# Side-chain replacements in a minibinder against Tum1

The target is Tum1, a probable 3-mercaptopyruvate sulfurtransferase from Schizosaccharomyces pombe: MFSVGKKISFILPIKGVLQKLKDNAQKTVLLDATWYLPTDTKNGKKEYLESRLPGAQYFDIDEAKDHKNPLPHMLPPADEFASYVGKLGIDRNTNVIIYDRKGFFSSPRVFWTFKVFGHEHVFLFPNAFNAWKTEGLELETGEPRTPKPVVYEGAKLNKDLVASFDDIVKVIESPDAAGVHIVDARAHERFLGNVPESRPGLASGHIPTSINIPFTETTAAGITAPKPEEDLEKVFSSHGLTDKSVPIITSCGSGVTASVLFAALKECGFKDVRVYDESWSGYGKRANEDSSLLATGP

The starting design is an 80-residue minibinder: DKYVRIRISGVDPELMRKFAEEVQRIAEKYGVKVEIYVDGDTIEITLRGMSEDTAEWLIFELRWLAYELGITVTVEFRKE

In silico complex, binder last:
Amino acid sequence: MFSVGKKISFILPIKGVLQKLKDNAQKTVLLDATWYLPTDTKNGKKEYLESRLPGAQYFDIDEAKDHKNPLPHMLPPADEFASYVGKLGIDRNTNVIIYDRKGFFSSPRVFWTFKVFGHEHVFLFPNAFNAWKTEGLELETGEPRTPKPVVYEGAKLNKDLVASFDDIVKVIESPDAAGVHIVDARAHERFLGNVPESRPGLASGHIPTSINIPFTETTAAGITAPKPEEDLEKVFSSHGLTDKSVPIITSCGSGVTASVLFAALKECGFKDVRVYDESWSGYGKRANEDSSLLATGP
Amino acid sequence: DKYVRIRISGVDPELMRKFAEEVQRIAEKYGVKVEIYVDGDTIEITLRGMSEDTAEWLIFELRWLAYELGITVTVEFRKE
Repeated sequence: MFSVGKKISFILPIKGVLQKLKDNAQKTVLLDATWYLPTDTKNGKKEYLESRLPGAQYFDIDEAKDHKNPLPHMLPPADEFASYVGKLGIDRNTNVIIYDRKGFFSSPRVFWTFKVFGHEHVFLFPNAFNAWKTEGLELETGEPRTPKPVVYEGAKLNKDLVASFDDIVKVIESPDAAGVHIVDARAHERFLGNVPESRPGLASGHIPTSINIPFTETTAAGITAPKPEEDLEKVFSSHGLTDKSVPIITSCGSGVTASVLFAALKECGFKDVRVYDESWSGYGKRANEDSSLLATGP
Repeated sequence: DKYVRIRISGVDPELMRKFAEEVQRIAEKYGVKVEIYVDGDTIEITLRGMSEDTAEWLIFELRWLAYELGITVTVEFRKE
């Protein structure tokens, strides 16, 4: 028997994307959120400038950030977010459909960013380029389209979607009273503390009480799409995540792959999910100086 | 006749072993065959039996794994 409760999926197949693009009643903007490691031979902005889904605008995770914070990829101030997306032709009533060239890697970070600032009409389009090609649709090449800037009003940080270091400390000091699961999206060996961190000054290990779900456990092969919902539910239940009303905080190295878990958990109907934006980049420095903040092993 | 080749040298032996173990787990996920060759302080891992699309996905995961473990690798894709 189907649940009577309405499940609203923010993950769109190509037919849902095409339907929204054809809808004249509400503006839709495609965002290319492709991002690669700095050491990668590929560059998302360069690829966007060569080709893109028709009319897509580029969302640069490395530009739309808090430039005053030395930690990587921290959320921008609300007014700077509003200014940034307004220049892309996005206002609060715009449908925003976000893709990345890998499929389900960096686009969840941008999805989360929109949700944090109160944008409700935001969706993910996994496996976008393959789906587009399979439908026989052409990519756009040449000069990207220049959007007409708009004013984005009412951007306000939603504290229910972001965890702070103080939120983490409250959980580890009183884990039973907090009733919160901390979920680490990093590779298993980093979680265990079995490999050194690549950056100096970061402790090796994990946040006490946290569980490890490497983000690739939630994706199809190639990181092209999330697993189907029923497979995601098996992944989460195998790690003890079965009660969808229990609050969850996701973490990783810098907040990108924690957002993949955020999206996967929300797709499965988990009601209260936050991303710890600092992730290990901030926490690991503190844990290096205070052993009560550090756990190692299983 | 397509394959992905990874070369690592000058890295701590324990870390190289852990990398190779993770590569094997990834290869099983993609259904590809793994060949590992060791010569002194160099490991060469060759992955075979894949389409071009699978190779691109595999390369991305391998580069991410190398990043996560803090190692530098050379990754090649060859088509014959």

The site on the target is mostly loops. It offers nonpolar surface at Leu37, Pro38, Phe105 and Phe215, small residues at Ala221 and Gly222, and charges at Lys42, Arg186, Glu189 and Arg190. All structures and binding effects described here are computed, not measured.

Each step makes replacements in the incumbent, the best design so far. The first incumbent is the starting design, which cannot be placed on the target with confidence. Below, residues belong to the binder unless marked as the target's.

Step 1. With T72K, predicted binding is just as poor as the incumbent's. A lysine in place of threonine on strand 4 still yields no reliable pose, so there are no contacts to interpret, and the replacement is dropped.

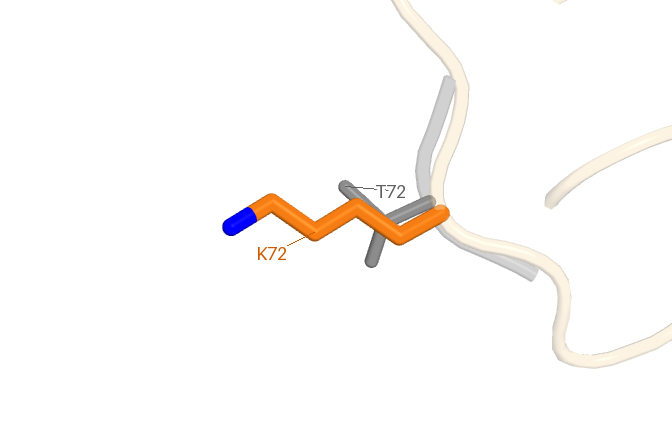
T72K, with the old side chain gray and the new one orange; target residues, blue in close-ups, are too distant to appear here. Throughout, dashed lines are the polar contacts of just the one model drawn; the discussion ignores those that don't recur across predictions.

Step 2. The predicted outcome for M50L+T54L+E61Y is a large gain. On helix 2, Tyr61 rests against target Thr216 and Leu54 grazes target Gly222, while the loop residue Leu50 makes no lasting contact. Exchanging a carboxylate for an aromatic ring plausibly makes this helix face easier to bury, but no replacement is tested alone. All three enter the incumbent.

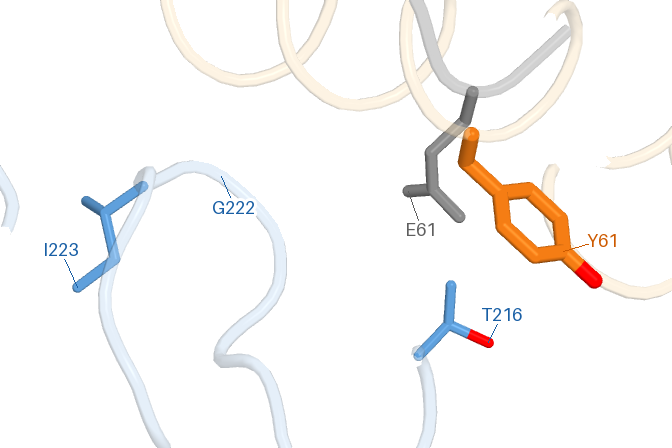
E61Y with target Thr216, Gly222 and Ile223.

Step 3. The V11M+M16L+G40N variant is predicted to bind about as strongly as the incumbent. Loop positions 11 and 40 and helix 1 position 16 have no stable contact with the target before or after, which probably explains the indifference. The incumbent stays.

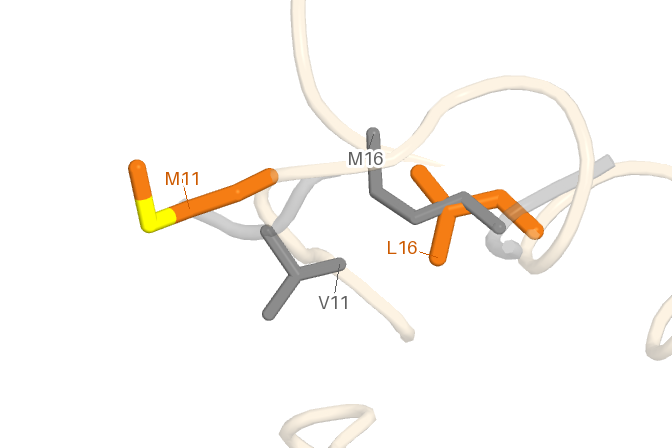
V11M+M16L, with no target residue near enough to show.

Step 4. With G40N+D41G+T42K in place, modelled binding stays level. These residues run from a loop into strand 3 and do not engage the target. Small shifts elsewhere may offset each other: Glu56 gains a salt bridge to target Lys42 and Leu54 meets target Ala221, but Trp57 leaves target Gly222 and Lys29 nears the like-charged target Lys227. Nothing is carried forward.

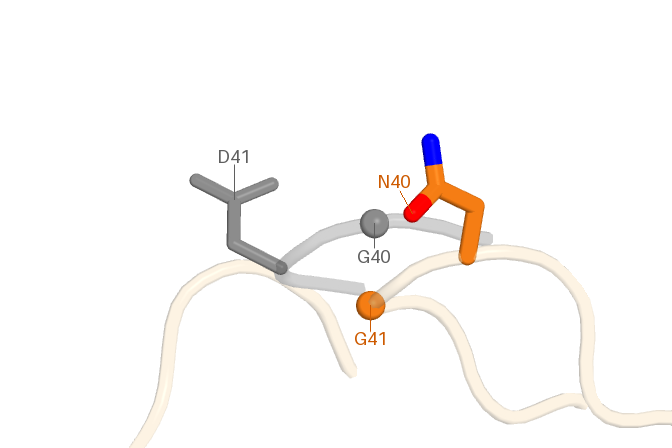
G40N+D41G, with no target residue in range.

Step 5. D39E+W57F+T72K is predicted to weaken binding. On helix 2, Trp57 covers target Ala221 and Gly222, whereas phenylalanine reaches only the glycine. Strand positions 39 and 72 stay off the interface, so the smaller ring is the likeliest cause, though this step cannot establish that. The set is discarded.

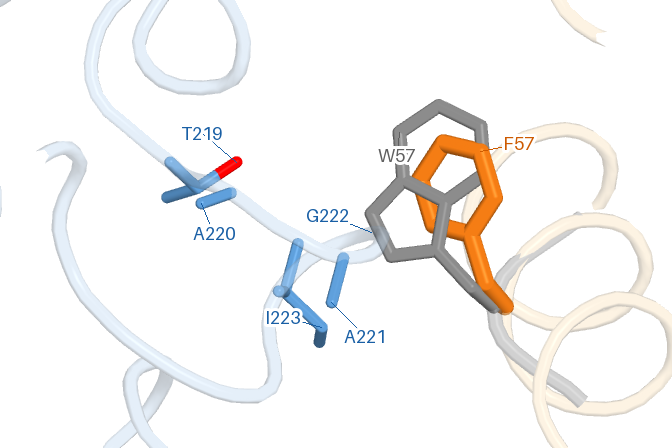
W57F beside target Thr219 through Ile223.

Step 6. With W57F alone, the binder is predicted to hold the target more loosely. Position 57 again loses target Ala221, as does Tyr30. Phe60 shifts from target Phe215 to target Ile223, and Glu68 stops packing against target Arg190. This replacement is therefore sufficient for a loss, perhaps because the broad indole ring seats the neighboring side chains as well as covering the target loop. Trp57 stays.

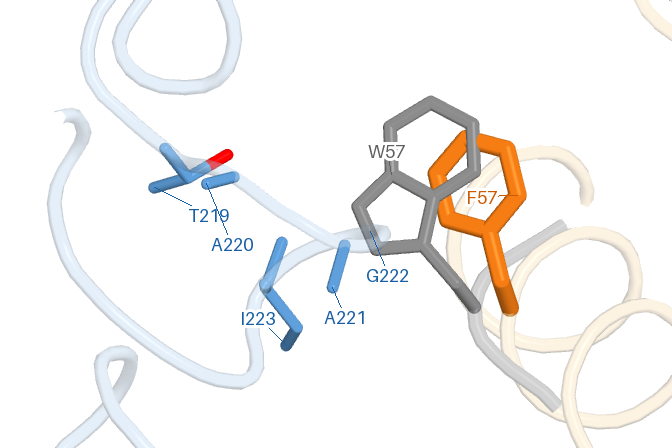
W57F as a single replacement, near target Ala221, Gly222 and Ile223.

Step 7. The computed outcome for L69M is a gain over the incumbent. Both leucine and methionine at this helix 2 position lie against target Glu189, so the contacts do not explain the difference. An unbranched, flexible chain may simply fit better there. Met69 is carried forward.

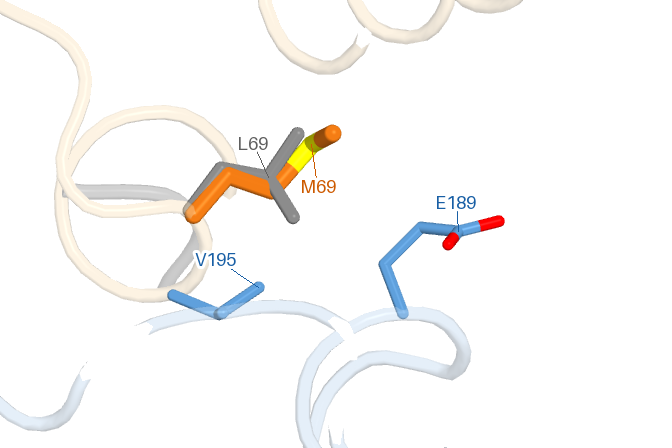
L69M with target Glu189 and Val195.

Step 8. The M16L+D53Y+T74E variant is expected to bind about as well as the incumbent. On helix 2, Asp53 only brushes target Asn130 and Gly222, while Tyr53 packs against target Asn130 and hydrogen-bonds to target Asn127. Positions 16 and 74 make no steady contact. Packing elsewhere is both gained and lost, which suggests an even trade, and the incumbent stands.

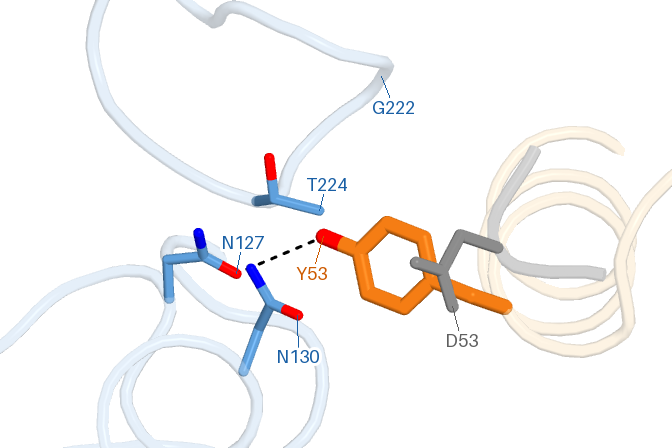
D53Y with target Asn127, Asn130, Gly222 and Thr224.

Step 9. With Y30I+D53V+M69Y in place, predicted binding holds level. Ile30 on helix 1 keeps little of tyrosine's contact with target Ala221, Val53 is as marginal as the aspartate, and Tyr69 still meets target Glu189. These positions seem tolerant, although opposing effects could cancel. None of the replacements is kept.

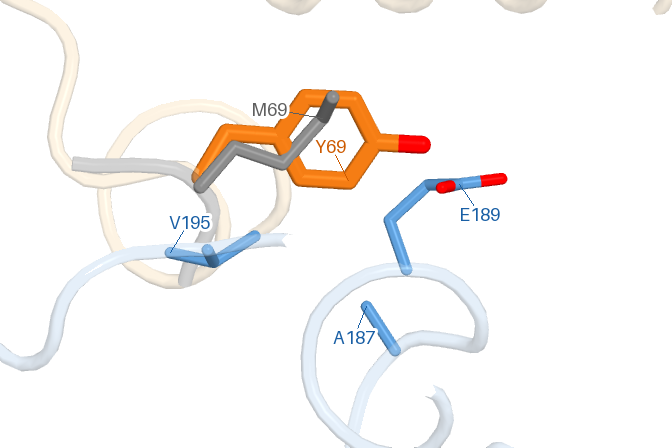
M69Y with target Ala187, Glu189 and Val195.

Step 10. D12N+D39E+D53Y is predicted to weaken binding. Tyr53 now hydrogen-bonds to target Thr224 and the backbone of target Ala221, packing against both, while Tyr30 loses that alanine. Positions 12 and 39 make no stable contact. The contacts do not clearly account for the loss, and the incumbent remains.

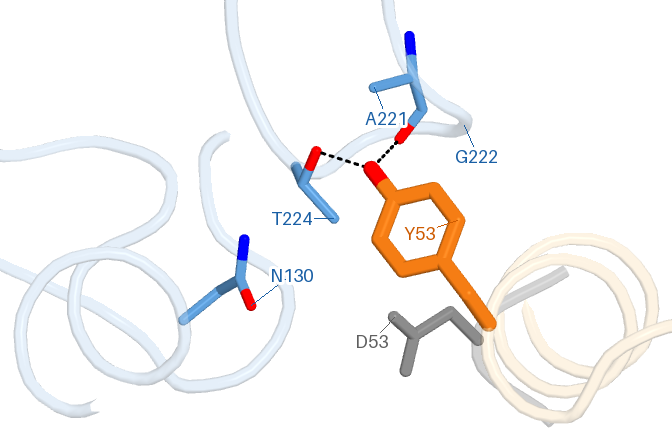
D53Y with target Asn130, Ala221, Gly222 and Thr224.

Step 11. With V11M+T42K+D53Y, the binder is modelled to bind much like the incumbent. Of the three, only Tyr53 reaches the target, packing against and hydrogen-bonding to target Thr224, and Tyr30 again loses target Ala221. In three combinations, then, Tyr53 adds hydrogen bonds without a net benefit, possibly because they only replace bonds to water. The incumbent is retained.

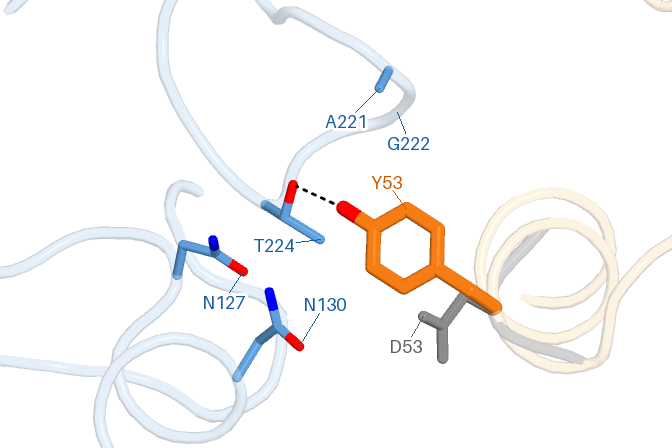
D53Y with target Asn127, Asn130, Ala221, Gly222 and Thr224.

Step 12. The predicted outcome for D12N+Q24I+V32I+K33E+V75I is a gain. Asn12, in a loop, just reaches target Asn194, and the unchanged Leu15 gains packing against target Glu189. The other four replacements make no steady target contact. The isoleucines might firm up the binder's fold, but the contacts explain little and no single replacement can be credited. All five join the incumbent.

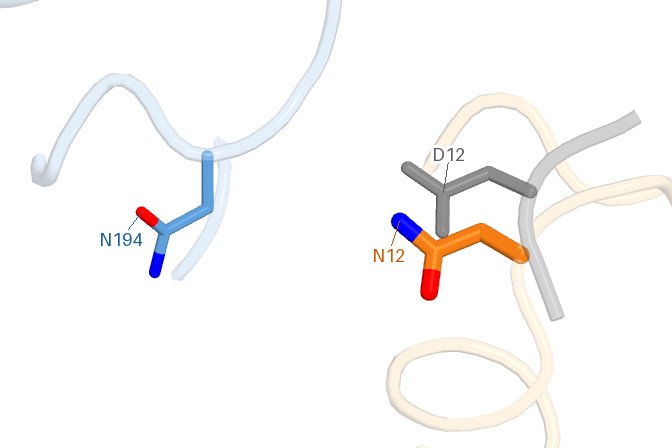
D12N with target Asn194.

Step 13. The L15Y+W57Q variant is predicted to bind far less strongly than the incumbent. On helix 1, Tyr15 gives up target Glu189 and gains target Asn194 and Pro196. Gln57 keeps target Thr224 but uncovers target Ala221 and Gly222, and Glu56 loses its salt bridge to target Lys42. Both new side chains hydrogen-bond to target backbone, apparently without compensating. A cost for removing the indole fits step 6, though Tyr15 may share the blame. Both are rejected.

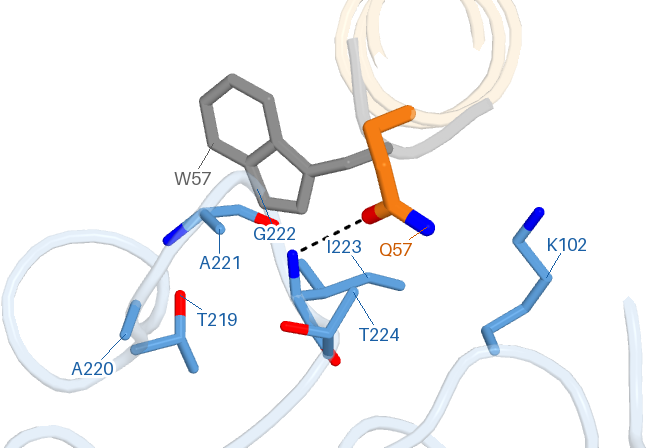
W57Q with target Lys102 and Thr219 through Thr224.

Step 14. With E68I in place, predicted binding falls sharply. Glu68 on helix 2 forms a salt bridge with target Arg190, hydrogen-bonds to the backbone of target Ala187, and packs against both and target Arg186. Isoleucine can make neither polar interaction, and the binder no longer has a dependable pose. The glutamate appears to be an anchor, and it stays.

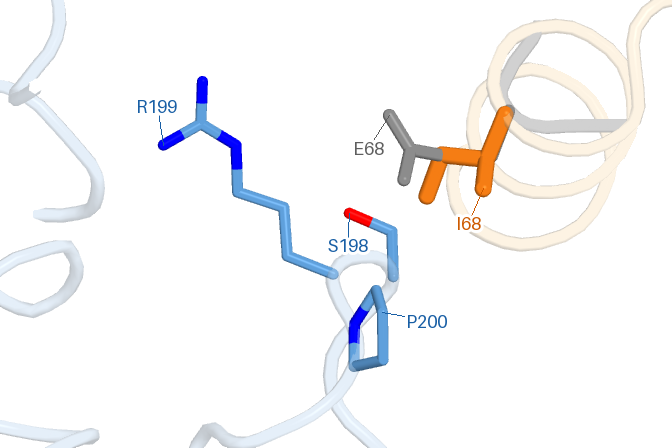
E68I, with the old binder overlaid on the new pose, near target Ser198, Arg199 and Pro200.

The best design overall comes from step 12 and carries D12N+Q24I+V32I+K33E+M50L+T54L+E61Y+L69M+V75I. It has a confidently modelled interface and is predicted to bind far better than the start.

Its sequence is: DKYVRIRISGVNPELMRKFAEEVIRIAEKYGIEVEIYVDGDTIEITLRGLSEDLAEWLIFYLRWLAYEMGITVTIEFRKE

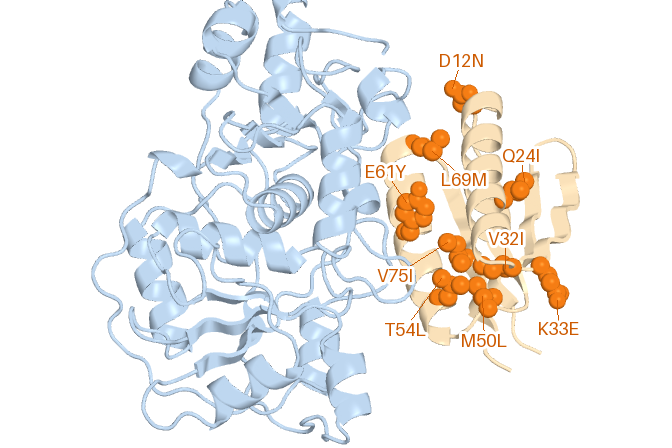
The final complex, with the target pale blue, the binder pale orange and side chains that differ from the start as orange spheres.

For this target, the predictions favor a helix with an aromatic face flanked by acidic residues. The best-supported choices, each tested by a single replacement, are glutamate at 68 against target Arg190 and Ala187, tryptophan at 57 across target Ala221 and Gly222, and methionine over leucine at 69. Tyrosine at 61, on target Thr216, belongs to the set that first gives a confident pose.

Other positions are supported by their modelled contacts. Trp64 spans target Leu37, Arg186, Ala187, Phe215 and Thr216. Phe60 meets target Lys102 and Phe105, and Tyr67 covers target Leu37 through Thr39. Glu56 pairs with target Lys42, while helix 1 contributes Leu15 and the salt-bridging Lys18 at target Glu189.

The predictions argue against shrinking Trp57 or exchanging Glu68 for a nonpolar side chain. They also give no reason to pursue extra hydrogen bonds at position 53, where more contacts never bring stronger predicted binding.